A methionine on one helix of the target lay beside a hydrophobic hollow, formed where that helix met a β-sheet with an exposed edge strand. The target was acetyl-CoA synthetase from the Bacteroidota/Chlorobiota group, possibly a single domain of it, and the binder was a 65-residue minibinder. All structures and outcomes described here were computed, and none was measured in an experiment.

Target sequence: MSAVKLNIKTKEELLAAADEIKKSFLVNGLEVEEFLIQQFVKIKHELLIGGFRDPSFGPIIMFGSGGKYVEVFGDTAIKSCYLTDEDIEKMIVETSIGKILRGVRGELPGNIPGLKRIIKSCATMMIENNNIIEFDLNPLIVGEDDKYYAVDVRIKID

Starting binder sequence: MVVELPGDGYYVMLGGRPVFRVRKDDDTNTVTFRPPSRRDGRRVLVEVDDADIRALFRIALARLS

In silico complex, binder last:
Amino acid sequence: MSAVKLNIKTKEELLAAADEIKKSFLVNGLEVEEFLIQQFVKIKHELLIGGFRDPSFGPIIMFGSGGKYVEVFGDTAIKSCYLTDEDIEKMIVETSIGKILRGVRGELPGNIPGLKRIIKSCATMMIENNNIIEFDLNPLIVGEDDKYYAVDVRIKID
Amino acid sequence: MVVELPGDGYYVMLGGRPVFRVRKDDDTNTVTFRPPSRRDGRRVLVEVDDADIRALFRIALARLS
């Protein structure tokens, strides 16, 4: 049963894809109660933004490369959630992925202001809400459109 | 806004559309936000900015029952 269409670029293609999904469901004796239109996005990078509480240092935030091995030998910067603008900048320049996002080999930089806002917001939520024990935005996807995408967000509450 | 779809679970609604399925694991007290599954196994990507992420934190804090 074909419930997913890809590479939709026009309104006409979108309407046609929705109709095909409805037809596929009806042919299989199913009714469509709702459907989800998802943007087709080519993935450029996978990032990690996470946080936890340290008994000695309080709320901590982490930024770096996302992926399977980040916990062992990962590309991460770790700081207190009480971030200055300079601290956020340091987190970015301290990591290989952050350096890549700022532009290497003449490439244009990514959406660094957006990244800084996301890091700051996560840190602020940790500061303002003591019952957030930990959170994980791994991976936080950077699309080739330089936008950010979430695929699995975990938040542990006490 | 969180809405229960009978027989399916709780969803975060953005712009009138369900974008994340929300689950709480009572054993770990962890709230998970995941897009609906795709049949082809590819990951569904939900565009987010800082305001959207703050909203997910607030939904988790509201203690889904």

In the starting model, binder residues Asn29, Val31 and Phe33 paired through backbone hydrogen bonds with the target's Ile157, Ile155 and Val153. A binder loop ran from Arg43 to Val48 along the target's Tyr148 to Val151. The binder's helix covered the hollow, with Phe57 against that methionine, Met125. This design was the first lead, and substitutions were carried forward only when a design replaced the current lead.

With R42K/L56G, predicted binding was weaker. Binder position 42, in a loop, had no steady contact as either residue. Leu56 in the binder's helix had packed on the target's Val153, whereas glycine only grazed Ile155, and binder Ala60 lost the target's Ile157. Glycine removes hydrophobic surface and tends to loosen helices, making it the likelier cause.

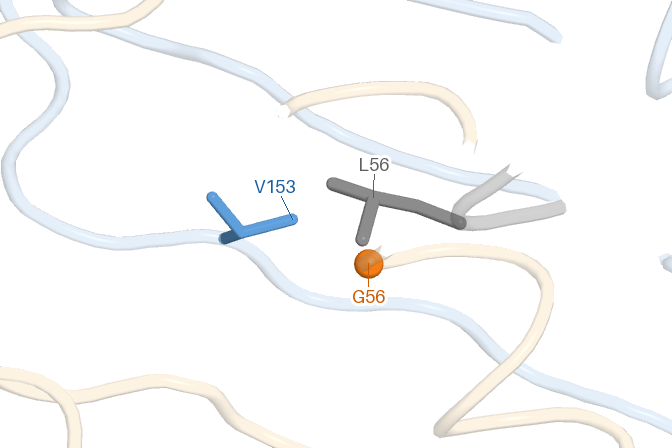
L56G near target Val153, with the old side chain in gray, the new residue in orange and the target in blue. These views use one predicted model apiece and draw its polar contacts as dashes; the text counts only contacts that most of the models share.

E47R/F57V came out far behind in the prediction. The binder's Phe57 had reached Cys122, Met125, Ile132, Phe135 and Ile155 of the target, but valine kept only Met125 and Ile155, and nearby helix contacts also disappeared. In the binder's loop, Arg47 retained packing on target Tyr149 while bringing a positive charge close to target Lys147. An underfilled hollow and charge repulsion could both have contributed.

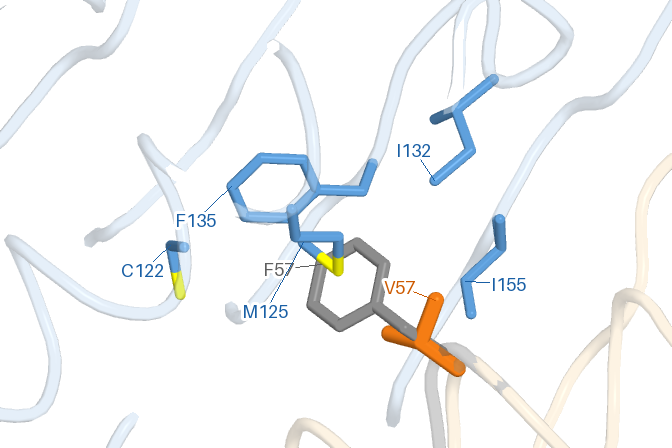
F57V among target Cys122, Met125, Ile132, Phe135 and Ile155.

R39V/V46L was predicted to weaken binding. Both positions lay in a binder loop. Val39 gained packing on the target's Val4 and Leu6, and Leu46 preserved the backbone hydrogen bond to target Ala150. The binder's Ile53 lost the target's Ile118, but the contacts offered no clear explanation.

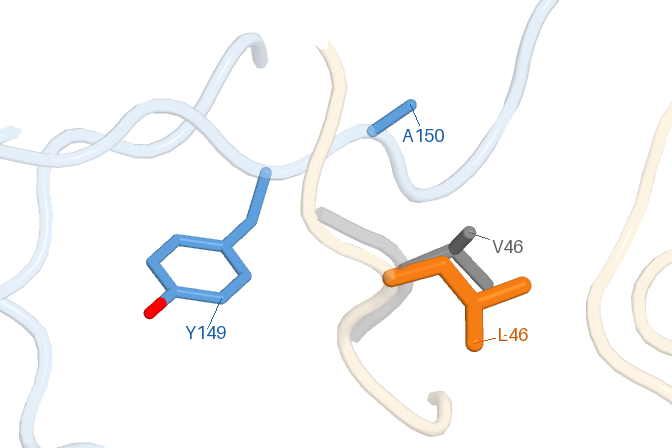
V46L beside target Tyr149 and Ala150.

R17E/F33V was inferior by the score. On the binder's pairing strand, Val33 kept the backbone bond to target Val153 but lost the packing that phenylalanine had supplied. Glu17, on another binder strand, gave up only a faint contact with target Ile37. Although binder Asn29 and Glu47 gained packing, the helix lost contacts with target Ile118 and Ile157. The large ring may have helped seat both strand and helix.

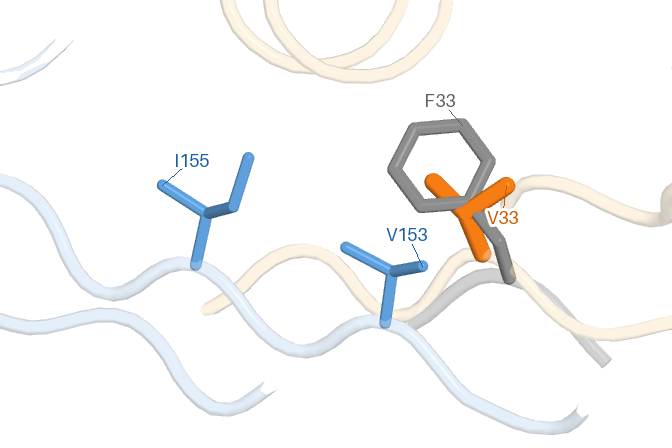
F33V next to target Val153 and Ile155.

Predicted binding also fell with R39A/F57I. Binder position 39 made no steady contact before or after. Like valine, Ile57 reached only the target's Met125 and Ile155, while binder Leu56 and Ala60 lost their contacts with Val153 and Ile157, respectively. Hydrophobicity alone seemed insufficient, probably because a short, branched side chain could not span the hollow as a ring did.

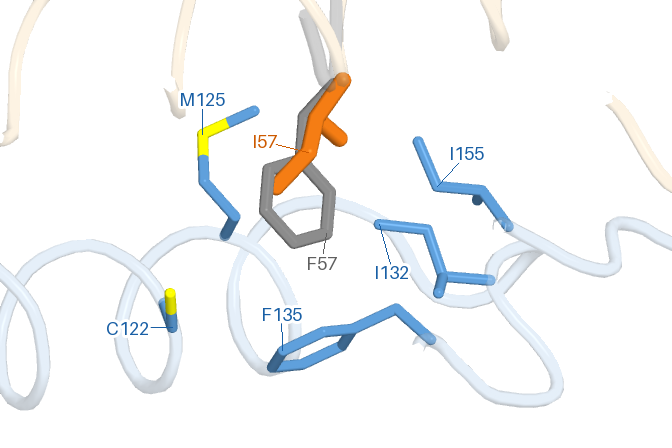
F57I with target Cys122, Met125, Ile132, Phe135 and Ile155.

T28D/L61M was predicted to be tolerated, and the current lead stayed. Asp28, in a binder loop, only brushed the target's Lys156 and Ile157, much as threonine had brushed Lys156. Near the end of the binder's helix, Met61 kept target Asn129 and Ile132 and exchanged Ile157 for Asn131. This partly polar rim apparently accepted another long hydrophobic side chain.

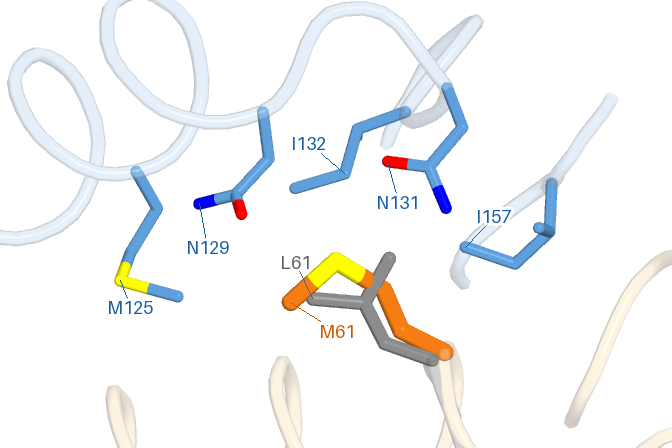
L61M near target Met125, Asn129, Asn131, Ile132 and Ile157.

L5F/R39A came out level in the prediction and was not kept. Neither the binder's strand position 5 nor its loop position 39 touched the target steadily, before or after. Because R39A appeared harmless here, F57I was probably responsible for the decline when those two were combined.

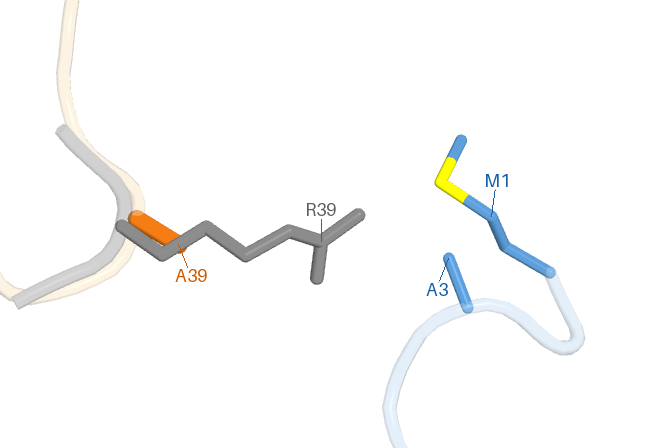
R39A with target Met1 and Ala3.

L5Y/R54E likewise left predicted binding about the same. Binder Tyr5 made no steady contact. Arg54 in the binder's helix had hydrogen-bonded to the target's Ser121 and packed on both Ser121 and Met125. Glutamate kept only Met125, on which binder Arg58 now packed too. The hydrogen bond thus seemed dispensable, perhaps because the neighboring arginine compensated.

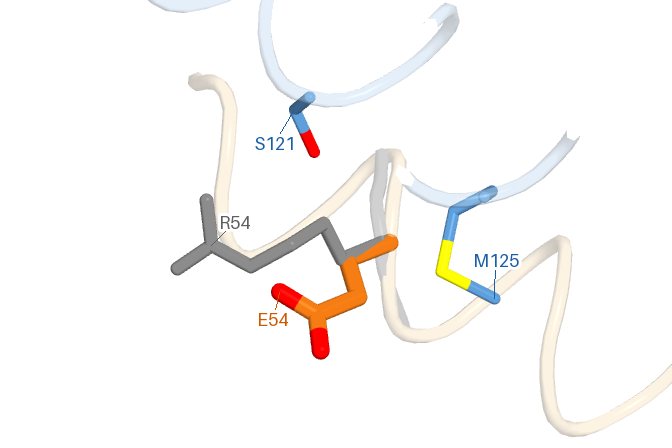
R54E beside target Ser121 and Met125.

L14K/N29R was predicted to strengthen binding and became the current lead. At the start of the binder's pairing strand, Arg29 kept the backbone pairing with target Ile157 and added a hydrogen bond to that residue's backbone. A long, positive side chain plausibly suited the target's acidic C-terminal end. Lys14, on another binder strand, made no steady contact, just as leucine had not. The gain came despite lost helix contacts with target Ile118 and Ile157, and could not be assigned to either substitution alone.

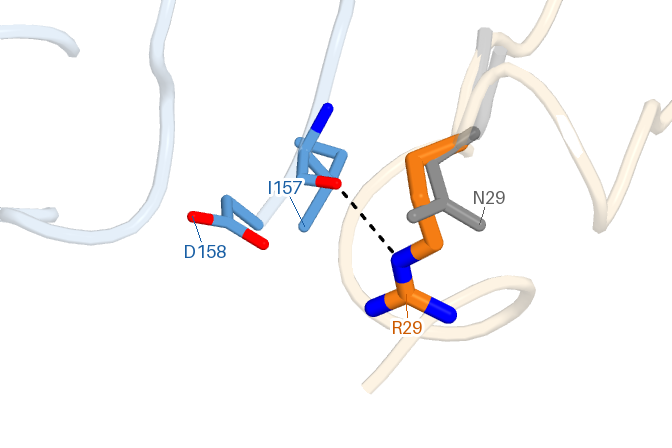
N29R beside target Ile157 and Asp158.

R29N/V46P scored about level with the current lead, which was retained. Restoring binder Asn29 removed the extra hydrogen bond, while the pose shifted and binder Ala60 regained target Ile157. Pro46 kept the loop's backbone bond to target Ala150, presumably through its carbonyl, since proline has no amide hydrogen. Either Arg29 mattered less than its contacts suggested, or proline offset its removal.

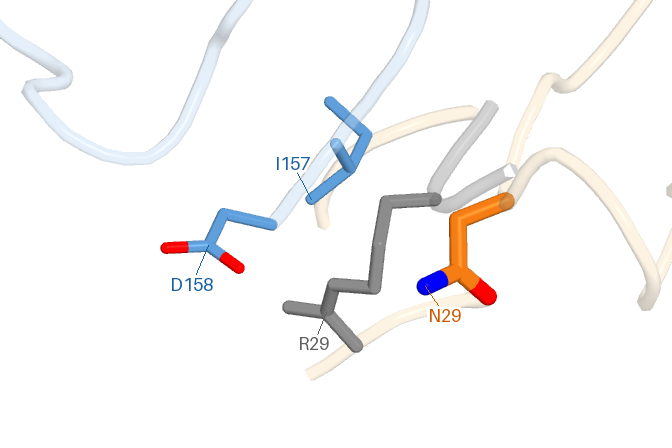
R29N beside target Ile157 and Asp158.

V46I/D50T was also predicted to be tolerated, without displacing the current lead. Binder Ile46 kept the backbone bond to target Ala150. In the binder's helix, Thr50 lost aspartate's salt bridge with target Arg117 but packed on Arg117, Ile118 and Ser121. The pose shifted, and binder Arg29 traded its extra backbone bond for a salt bridge with target Asp158, while approaching the like-charged Lys156. Binder Ile53 regained target Ile118 as binder Leu64 lost Ile157, so gains and losses may have balanced.

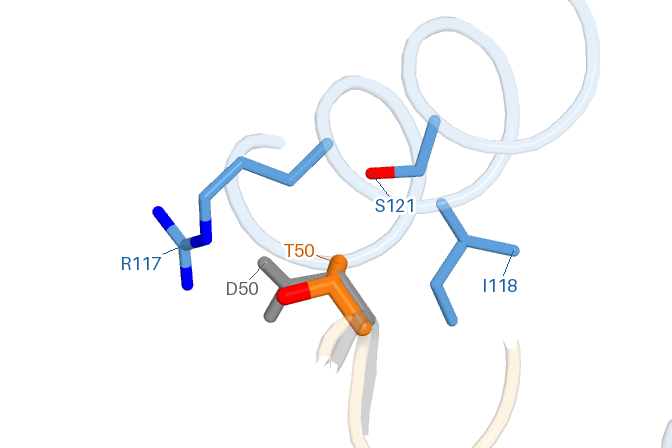
D50T with target Arg117, Ile118 and Ser121, the old binder laid onto the new pose.

F20V/A60N was predicted to be severely damaging, and the complex could no longer be modelled with confidence. The binder's strand residue Phe20 had packed on target Ala150, and its helix residue Ala60 on target Ile155. Shrinking the first may have undermined the binder's own packing, while the second put a larger, polar group against a hydrophobic surface. Without a reliable pose, both explanations remained conjecture.

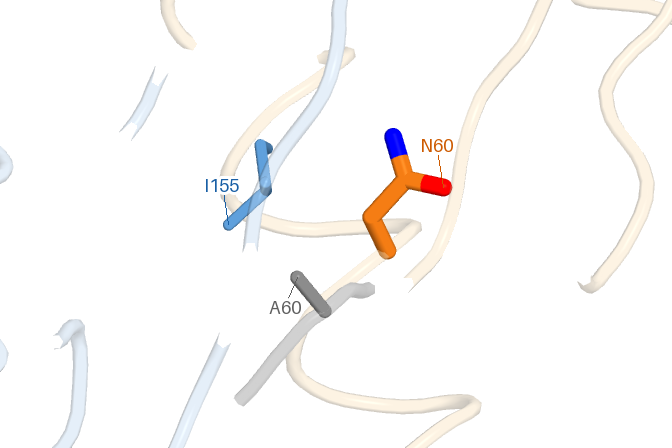
A60N with target Ile155.

R34Y/R38Y came out behind in the prediction. In the current lead, Arg34 on the binder's pairing strand formed a salt bridge with target Asp152, and Arg38 in the following loop hydrogen-bonded to the target's Gln38. Tyr34 only skimmed target Val151 and Asp152, Tyr38 had no steady contact, and binder Thr32 lost target Arg154. This polar patch seemed to suit flexible, charged side chains better than rings.

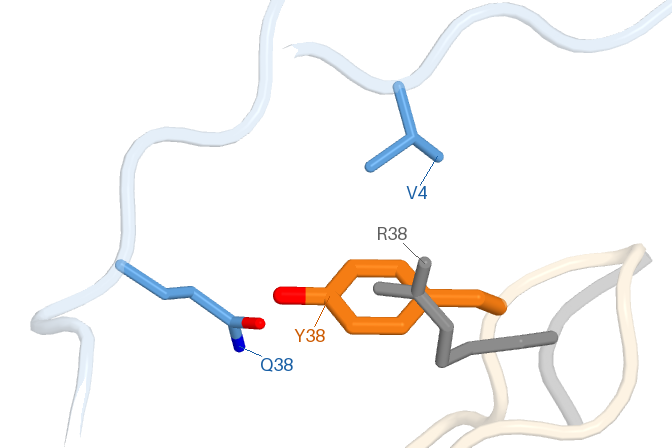
R38Y near target Val4 and Gln38.

With F57Y/L61V, predicted binding was much weaker. In the binder's helix, Tyr57 kept most of phenylalanine's partners but lost target Ile132, while Val61 retained only Ile132, giving up Asn129 and Ile157. The pose shifted, and binder Arg54 stopped packing on target Ser121. A hydroxyl may have fitted poorly in the hydrophobic hollow, and valine may have been too short for the rim, but their effects were not separated.

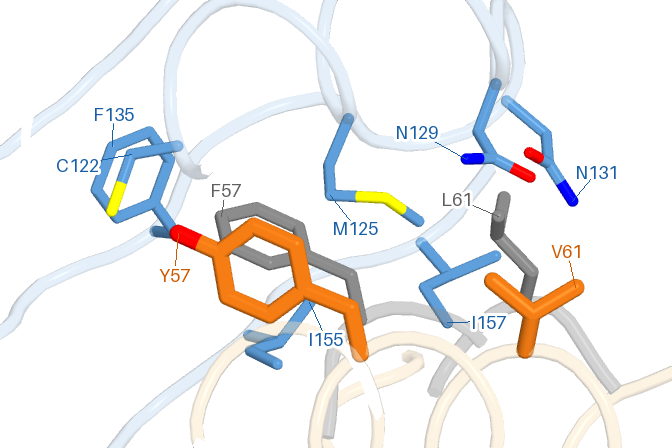
F57Y and L61V among target Cys122, Met125, Asn129, Asn131, Phe135, Ile155 and Ile157.

R43P/E47P was predicted to be advantageous and became the current lead. In the binder's loop, Pro43 gave up arginine's salt bridge with the target's Glu46, while Pro47 packed on target Lys147 and Tyr149 as glutamate had. Binder Val46 lost its backbone bond to target Ala150, and binder Val48 lost its packing there. The contacts therefore did not explain the gain. Proline restricts backbone motion, so one or both substitutions may have held the loop in a suitable shape.

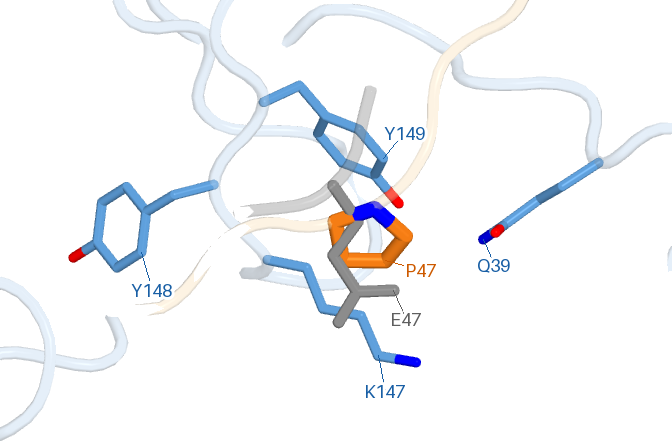
E47P with target Gln39, Lys147, Tyr148 and Tyr149.

L45A/F57P was far inferior by the score. In the binder's loop, Ala45 kept target Tyr149 but lost Val41. Pro57 touched target Met125, Asn129 and Ile132, leaving Cys122, Phe135 and Ile155 behind. The pose shifted, restoring loop contacts with target Ala150 but costing helix packing on Ile118 and Ser121. Here proline probably both distorted the binder's helix and left the hollow underfilled, though the smaller residue at 45 may have added to the loss.

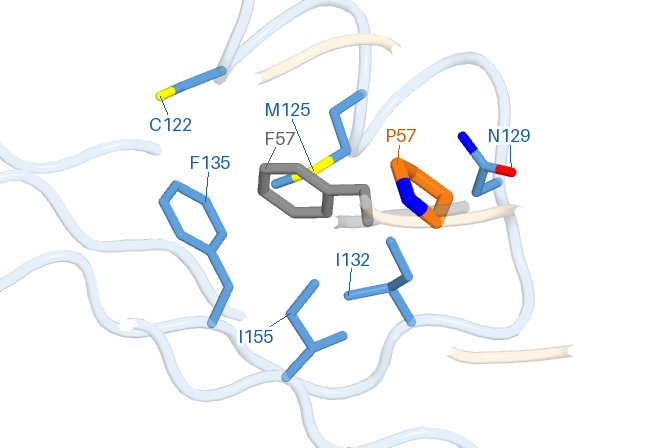
F57P among target Cys122, Met125, Asn129, Ile132, Phe135 and Ile155.

G7D/L45F was predicted to weaken binding. The binder's Phe45 kept leucine's contacts with target Val41 and Tyr149 and added Val151, while binder Val48 regained target Ala150. Binder position 7 had no steady contact as either residue. The extra packing did not account for a decline, which may instead have come from replacing a flexible glycine in one of the binder's loops.

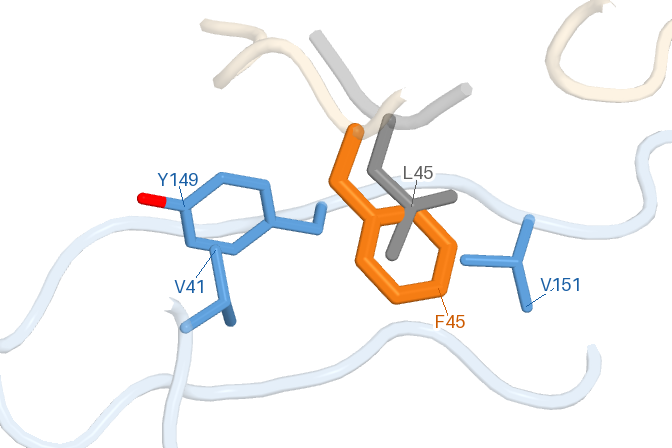
L45F with target Val41, Tyr149 and Val151, in the design carrying G7D.

S37I/L45F made little difference to predicted binding and was not kept. Binder Phe45 made the same contacts as it had alongside G7D, and loop position 37 had no steady contact as serine or isoleucine. The comparison pointed to G7D as the earlier liability and suggested that this target patch accepted a ring without rewarding it.

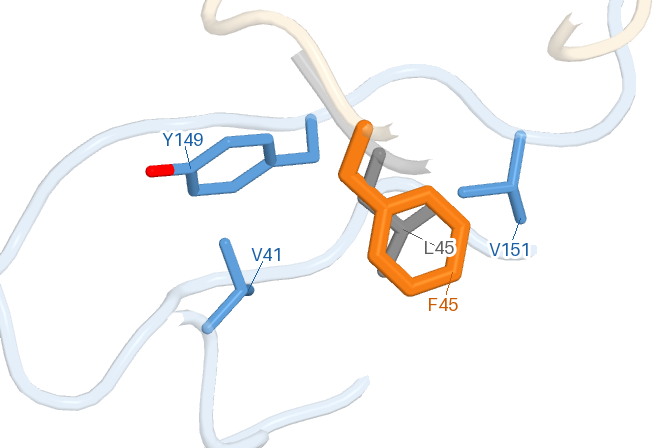
L45F with target Val41, Tyr149 and Val151, in the design carrying S37I.

The best design overall carried L14K/N29R/R43P/E47P. It came out far ahead of the start in the prediction, and its interface was modelled with confidence.

Its sequence: MVVELPGDGYYVMKGGRPVFRVRKDDDTRTVTFRPPSRRDGRPVLVPVDDADIRALFRIALARLS

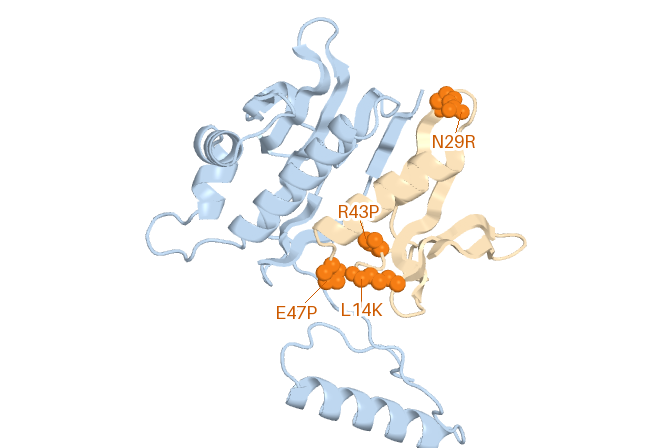
The whole final complex, with the target in pale blue, the binder in pale orange and side chains that differ from the start as orange spheres.

The predictions favored a binder that paired its backbone with the target's Val153, Ile155 and Ile157 and filled the hollow lined by Cys122, Met125, Ile132, Phe135 and Ile155. Phenylalanine at binder position 57 suited that hollow best, as every design replacing it fell behind, although each carried a second substitution. Around it, the favored designs kept Phe33 and Leu56 against target Val153, Phe20 against Ala150, a small Ala60 against Ile155, and leucine or methionine at 61. Designs that shrank these hydrophobic residues or made position 60 polar fared worse.

At the edges, the predictions favored keeping the binder's Arg34 and Arg38 opposite the target's Asp152 and Gln38. They also favored Lys14 together with Arg29, and Pro43 together with Pro47, without establishing which member of each pair mattered. Leucine or phenylalanine served at binder position 45, while the salt bridge from Asp50 and the hydrogen bond from Arg54 appeared replaceable. The likely hazards were glycine or proline within the binder's helix, a positive charge beside target Lys147, and aspartate in place of the binder's Gly7.